Side-chain changes in a minibinder against TonB

The target is the energy transducer TonB from Sphingomonadales.

Target sequence: MILTSLFAAATLTVPTKLHCGRPPAPPNGAQWFTYKDYPKAARKAKMHGRIGYALHLSDEGCPTKCEIVSTSGYPLLDIETCKLLMRRARYSPALDAEGKPIASVVSLAITWALQ

Starting sequence of the 69-residue minibinder: DDEGLELFRFPLEDPDGRPVEYIVVIDFSKPDPEEAFRRFVEERSRSDPLVRRNPERMLERFREFLRRR

Predicted complex (target, then binder):
Amino acid sequence: MILTSLFAAATLTVPTKLHCGRPPAPPNGAQWFTYKDYPKAARKAKMHGRIGYALHLSDEGCPTKCEIVSTSGYPLLDIETCKLLMRRARYSPALDAEGKPIASVVSLAITWALQ
Amino acid sequence: DDEGLELFRFPLEDPDGRPVEYIVVIDFSKPDPEEAFRRFVEERSRSDPLVRRNPERMLERFREFLRRR
Repeated sequence: MILTSLFAAATLTVPTKLHCGRPPAPPNGAQWFTYKDYPKAARKAKMHGRIGYALHLSDEGCPTKCEIVSTSGYPLLDIETCKLLMRRARYSPALDAEGKPIASVVSLAITWALQ
Repeated sequence: DDEGLELFRFPLEDPDGRPVEYIVVIDFSKPDPEEAFRRFVEERSRSDPLVRRNPERMLERFREFLRRR
């Protein structure tokens, strides 16, 4: 059974399709990163900073593009952040006024810091 | 060297009210993690206005994080 608003015999269907091969997760930033994701070279060099990003999402809530809109000043942190987001981020689809899924963009910032 | 590392997450807002997630790697292999975090907050307050707005709230959240470990 697939998510569709089509005219299939006037039958309403409940969406059962797995989004991007897995169930959608709640939208929060806390779930995408672990302490192991801070690159060892960056930790040894004490690199830290704030990355602003724009994450484009499909109508299934899956990443399609990640853009750095504000650099941390370290390409290693910028690139790794977008790489991890592209692999791990899963959102509930944005909906239009009629409740249909649409593509969207999430704009957020994250600060990596070392204690 | 990765032993004892954990993430502490603290949500902040920029001046426009947009969410910013502050993620700090905490090294629990060292003694006295609360004192180490207090020094971290003091140092970051000098350079980061988002931390400077309410450093005591970061410390309170970290104490709660320690209690729940």

All structures and binding effects described here are computed predictions, not measurements.

What does E21Y do in the binder's second strand? It is predicted to boost binding. Glu21 pairs with target Ala109 and Thr111 through backbone hydrogen bonds. Tyr21 keeps these, packs against target Asn28, Gly29, Ala30 and Leu108, and hydrogen-bonds to the Gly29 backbone. This uncharged patch probably suits a ring better than a carboxylate. The variant becomes the parent, the best design so far, on which further changes are made.

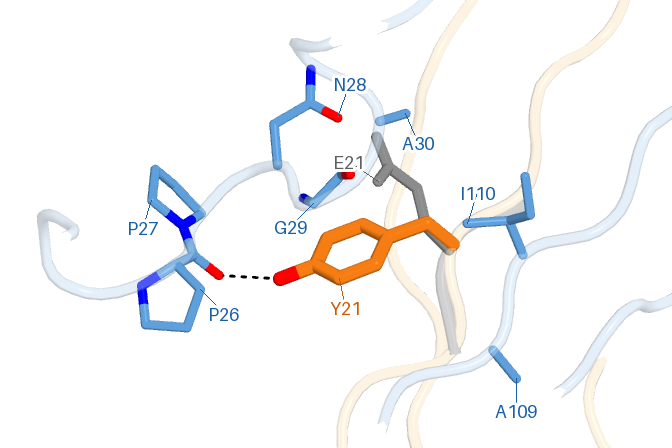
E21Y beside target Asn28, Gly29 and Ala30, with the old side chain gray, the new one orange and the target's residues blue. These views use one predicted model apiece and draw its polar contacts as dashes; the text counts only contacts that most of the models share.

How do Y21T and R44L fare together? The pair is predicted to diminish binding. Of the tyrosine's side-chain contacts, the smaller Thr21 keeps only target Ala30. In the binder's first helix, Arg44 packs against and hydrogen-bonds to target His48, while Leu44 has no lasting contact. Either loss could be responsible, and neither change is kept.

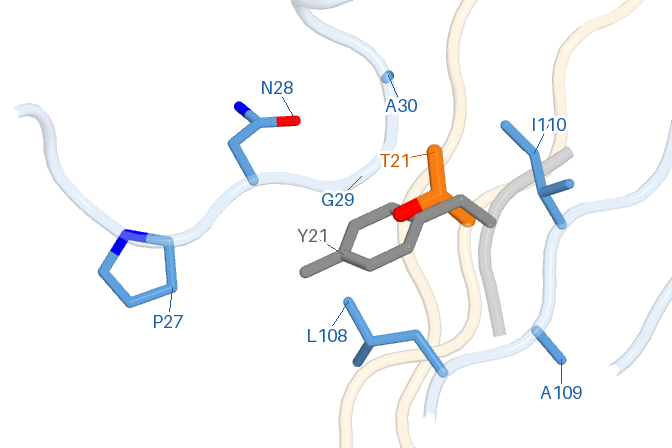
Y21T with target Asn28, Gly29, Ala30 and Leu108.

What about Y21L alone? Predicted binding stays about the same. Leu21 gives up target Asn28, Gly29 and Leu108 but holds Ala30 and adds Ile110. One set of contacts seems to compensate for the other, so the tyrosine's hydrogen bond looks dispensable. The parent keeps Tyr21.

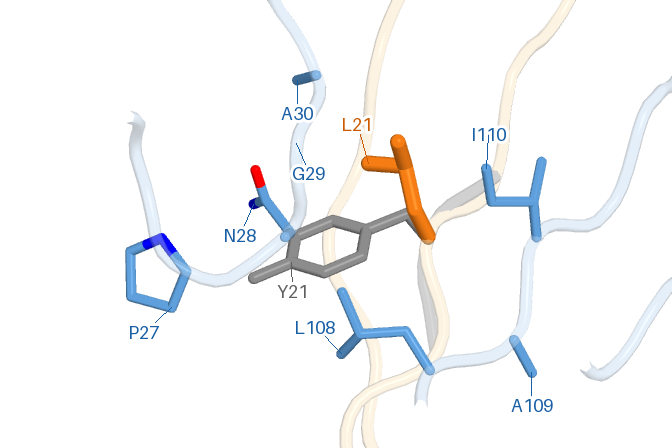
Y21L among target Gly29, Ala30, Leu108 and Ile110.

Does I23L, further along the strand, matter? It is predicted to boost binding greatly. Both isomers sit against target Ala30, Phe33, Ile110 and Trp112 and form backbone hydrogen bonds with Thr111 and Ala113. Binder Leu7 also gains contact with target Phe33. Leucine branches further from the backbone and may fit this hydrophobic pocket better, though the contacts say little about so large an effect. This variant is the new parent.

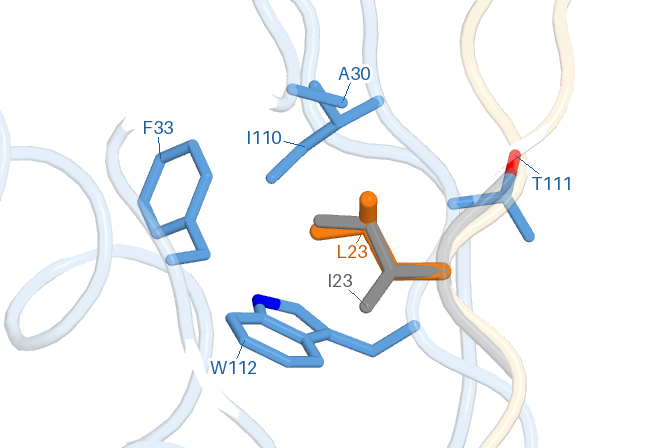
I23L against target Ala30, Phe33, Ile110 and Trp112.

What follows from D1Y at the binder's amino terminus? Binding is predicted to diminish. Asp1 forms a salt bridge with target Lys40, whereas Tyr1 finds no stable partner. Losing the charge pair is the likely cost, and Asp1 stays.

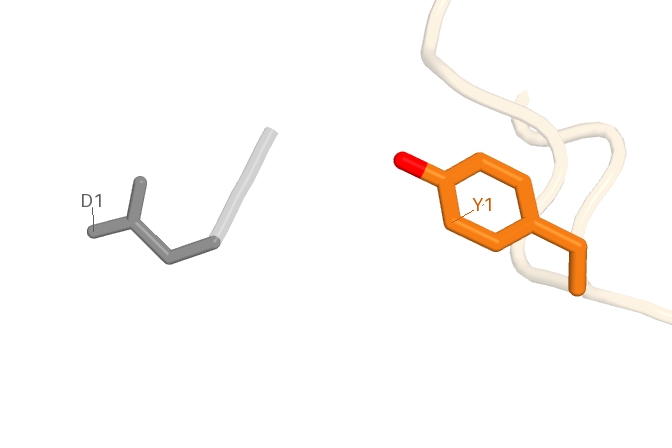
D1Y, with the old binder laid onto the new pose and no target residue near enough to draw.

How does F40Y play out in the first helix? The change is predicted to diminish binding. Phe40 rests on target Ala113, Leu114 and Gln115. Tyr40 loses Leu114, and binder Tyr22 slips off target Ala113. The added hydroxyl may disturb the packing without gaining a hydrogen bond to the target. Phe40 remains.

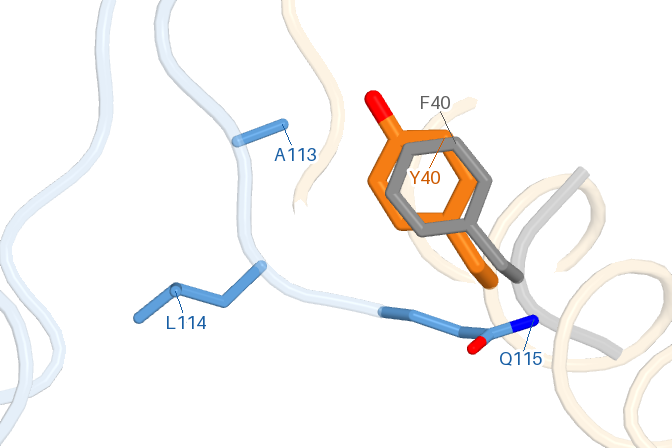
F40Y beside target Ala113, Leu114 and Gln115.

What happens when E6I and V20W are combined? They are predicted to diminish binding sharply. Position 6, in the first strand, only grazes target Tyr35 in either form. In the second strand, Trp20 retains the valine's contacts with target Arg50 and Ala109 and adds a hydrogen bond to Thr111. However, binder Asp48 loses its salt bridge to target Arg50, and binder Leu23 leaves target Ala30. Crowding by the indole is plausible, but the two effects cannot be separated. Both changes are dropped.

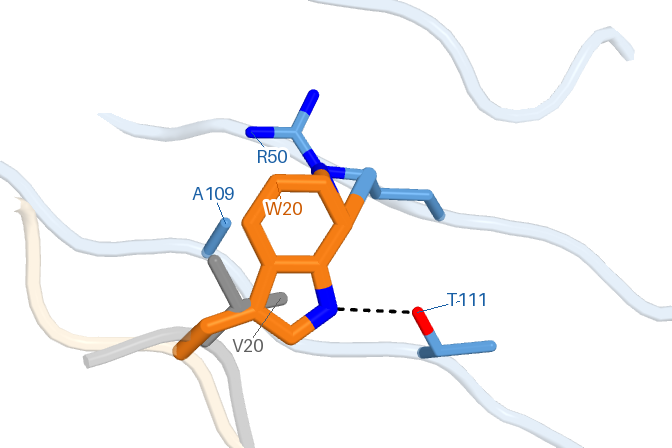
V20W with target Arg50, Ala109 and Thr111.

What does a ring do at position 23, in L23F? Predicted binding is greatly diminished. Phe23 still meets target Phe33, Ile110 and Trp112 but loses Ala30. Neighboring binder Tyr22 trades packing on target Ala113 for a hydrogen bond to Arg50, suggesting that the rigid ring shifts the strand. Leu23 is retained.

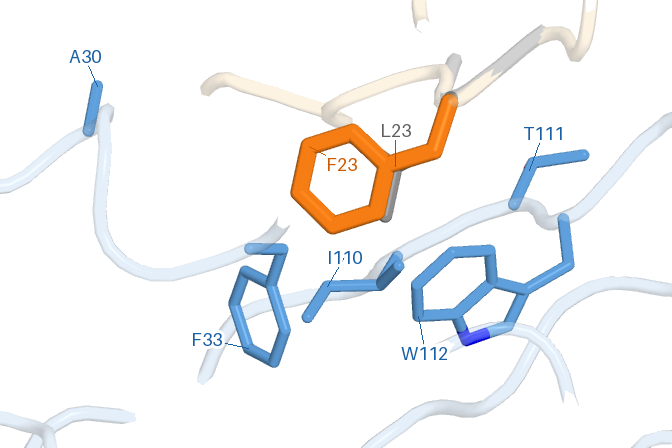
L23F among target Ala30, Phe33, Ile110 and Trp112.

And L50F, in the binder's second helix? This variant is predicted to diminish binding strongly. Leu50 only brushes target Arg50, while Phe50 packs against it. Aromatic rings often pair well with arginine, so the contacts leave this result unexplained. The parent is unchanged.

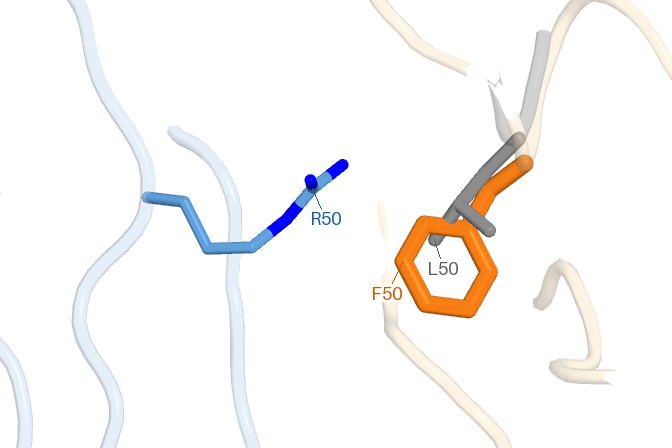
L50F next to target Arg50.

How does I26Y fare toward the end of the second strand? It is predicted to diminish binding markedly. Both side chains touch target Gln115, but with Tyr26, binder Pro33 loses its backbone hydrogen bond to that residue and binder Phe40 loses target Leu114. The bulkier ring may displace the adjacent helix. The change is discarded.

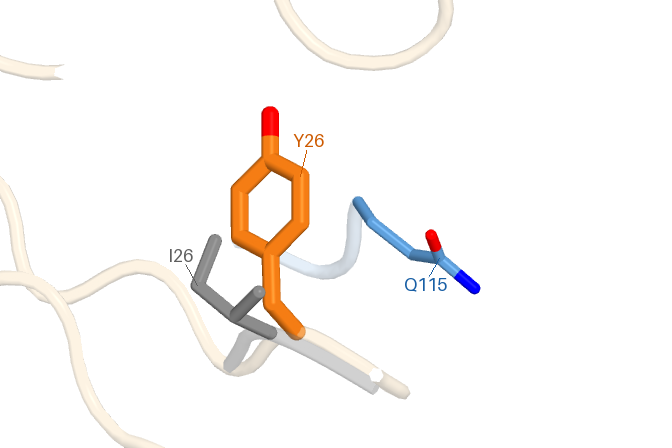
I26Y beside target Gln115.

What comes of a shorter side chain, with L23V? Again, binding is predicted to diminish greatly. Val23 keeps target Ala30, Ile110 and Trp112 but no longer reaches Phe33. Binder Tyr22 and Val24 also lose their packing on target Ala113 and Gln115, respectively. Valine probably underfills the pocket, and Leu23 stays.

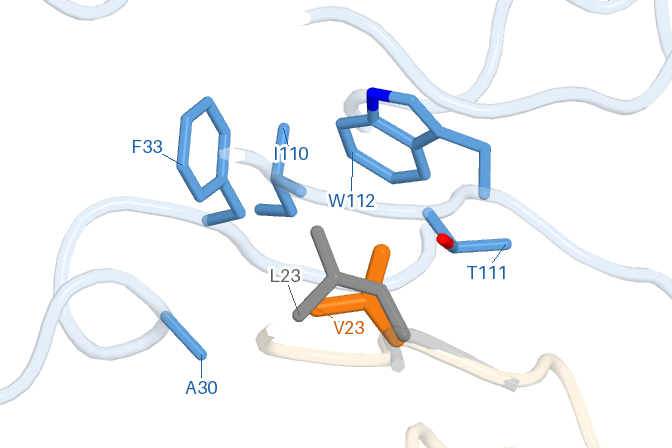
L23V with target Ala30, Phe33, Ile110 and Trp112.

What if Y21L is paired with I26V? Together they are predicted to boost binding. Leu21 leaves target Asn28 and Gly29, keeps Ala30 and reaches the hydrophobic Phe33. Val26 touches target Gln115 as isoleucine does, although binder Pro33 and Ala36 lose their contacts there. Binder Leu50 now packs against target Arg50. Y21L alone is neutral in an earlier parent with Ile23, so the credit cannot be assigned to either change. Both pass into the new parent.

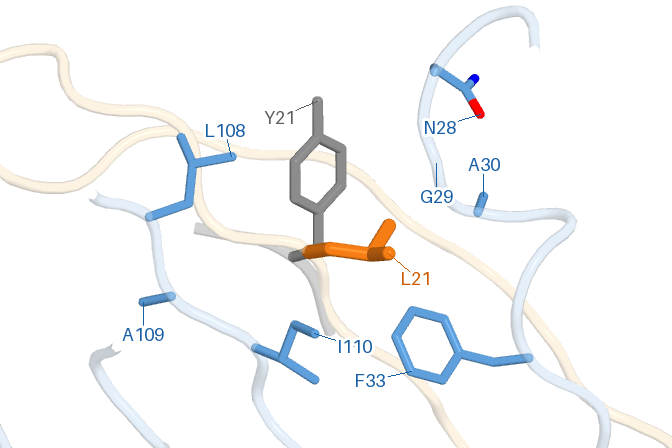
Y21L near target Asn28, Gly29, Ala30 and Phe33.

What does the reversal L23I do in this parent? It is predicted to diminish binding substantially. Ile23 has the same partners as Leu23, packing on target Phe33, Ile110 and Trp112, but binder Tyr22 loses target Ala113. The comparison now favors leucine in both directions, which points to side-chain shape. Leu23 remains.

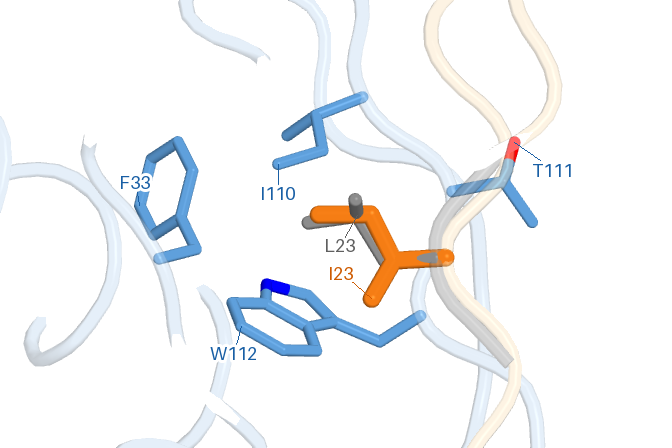
L23I against target Phe33, Ile110 and Trp112.

Where does L21F lead? The variant is predicted to diminish binding. Like tyrosine, Phe21 lies against target Asn28, Gly29 and Ala30, giving up the leucine's contact with Phe33. Binder Asp27 also loses its backbone hydrogen bond to target Gln115, though binder Pro33 regains one. In this parent, reaching target Phe33 may be worth more than covering the loop. Leu21 is kept.

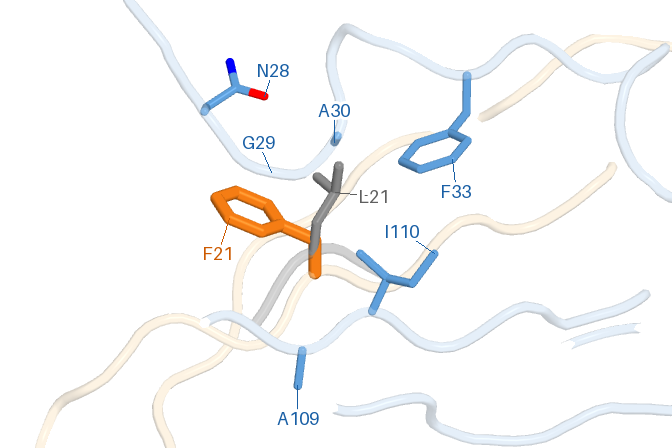
L21F with target Asn28, Gly29, Ala30 and Phe33.

What is the effect of V25F, also in the second strand? Binding is predicted to diminish steeply. Val25 nestles against target Tyr35, Tyr38 and Leu114. Phe25 exchanges Leu114 for Trp112, while binder Leu23 loses that tryptophan and binder Val24 loses target Ala113 and Gln115. Despite new contacts elsewhere, the ring appears to unseat its neighbors. Val25 stays.

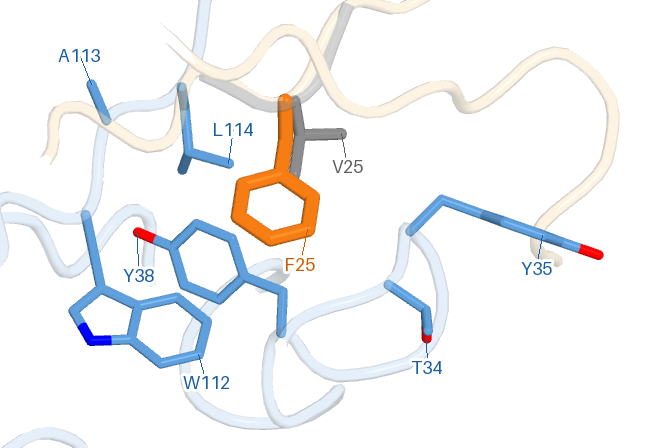
V25F among target Tyr35, Tyr38, Trp112 and Leu114.

How does restoring the starting residue with L21E turn out? It is predicted to diminish binding greatly. Glu21 touches target Ala30 and hydrogen-bonds to its backbone, but both it and binder Leu7 lose target Phe33. A charge probably sits poorly at this hydrophobic edge, consistent with the E21Y result. The parent keeps Leu21.

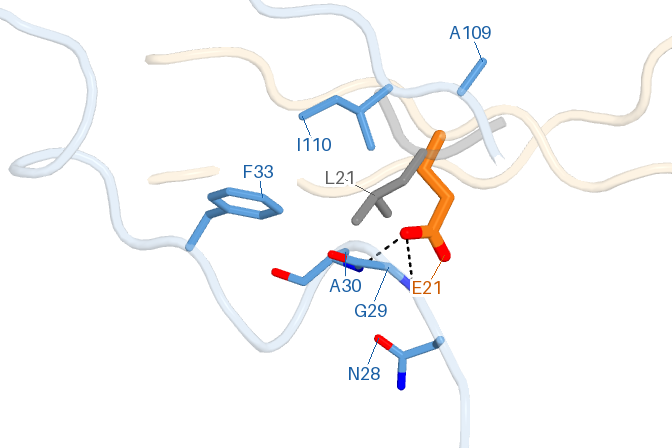
L21E near target Ala30 and Phe33.

What about L7F in the first strand? The prediction is that binding diminishes strongly. Phe7 keeps the leucine's contacts with target Phe33, Thr34 and Tyr35 and adds Tyr38 and Trp112, but binder Leu21 loses target Phe33. The ring may overfill a shared space, so touching more residues need not mean a better fit. Leu7 is retained.

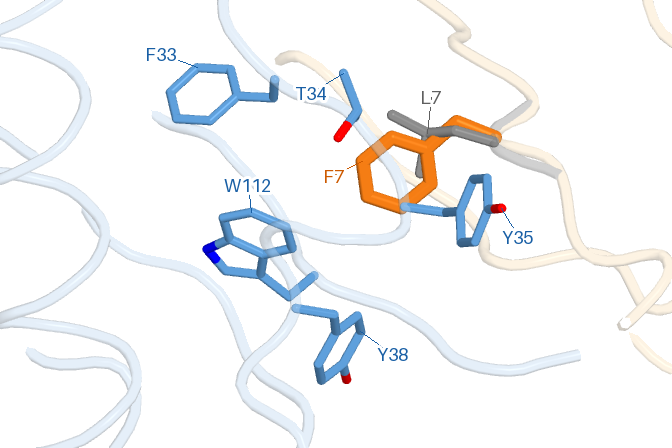
L7F against target Phe33, Thr34, Tyr35, Tyr38 and Trp112.

Does D16N, in the loop between the strands, make a difference? It is predicted to boost binding. Neither Asp16 nor Asn16 has a persistent target contact, but nearby binder Arg18 now packs against target Ser107. Removing the charge may free the arginine or reshape the loop, although the contacts do not settle this. The change is kept.

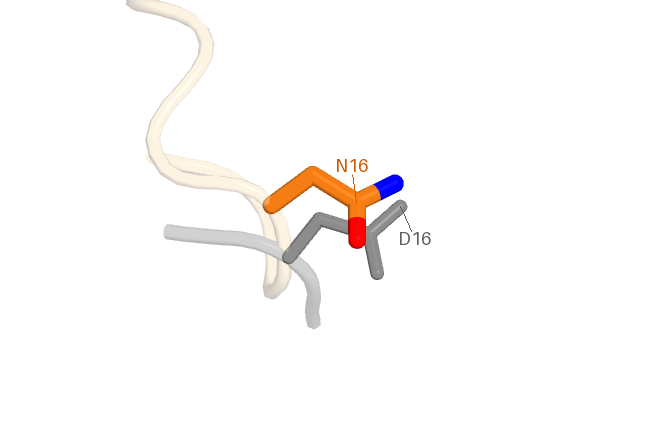
D16N, with no target residue close enough to be shown.

This last variant is the best overall. It differs from the start by D16N, E21L, I23L and I26V, which together are predicted to boost binding greatly, and its interface is modelled with confidence.

Final sequence: DDEGLELFRFPLEDPNGRPVLYLVVVDFSKPDPEEAFRRFVEERSRSDPLVRRNPERMLERFREFLRRR

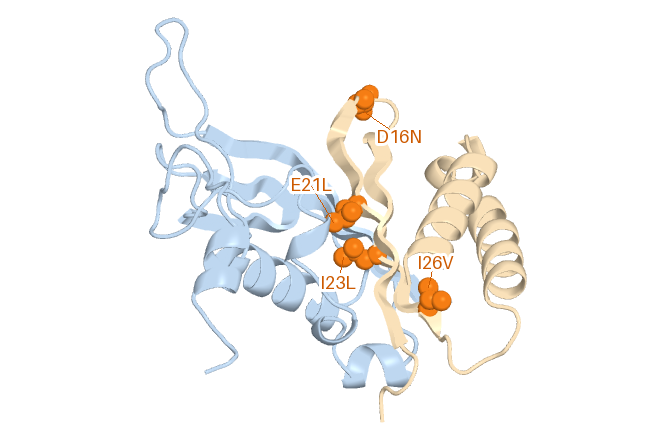
The whole final complex, with the target pale blue, the binder pale orange and the side chains that differ from the start as orange spheres.

What, then, does this target want from a binder? The predictions favor a strand whose positions 21, 23 and 25 pair by backbone hydrogen bonds with target Ala109, Thr111, Ala113 and Gln115. Binder Leu7, Leu21, Leu23 and Val25 cover the hydrophobic surface around target Phe33, Tyr35, Tyr38, Ile110 and Trp112. Position 23 is particularly selective, preferring leucine to isoleucine, valine and phenylalanine. Position 21 favors a sizeable uncharged side chain, leucine in the final design, and position 26 a compact aliphatic one.

Around this core, the predictions favor phenylalanine at 40, aspartate at 1 and asparagine at 16. Binder Arg44 and Asp48, which meet target His48 and Arg50, seem worth keeping, though neither is tested alone. They argue against glutamate at 21 and against replacing the aliphatic side chains at 7, 23, 25, 26 and 50 with aromatic rings, even where a ring adds contacts.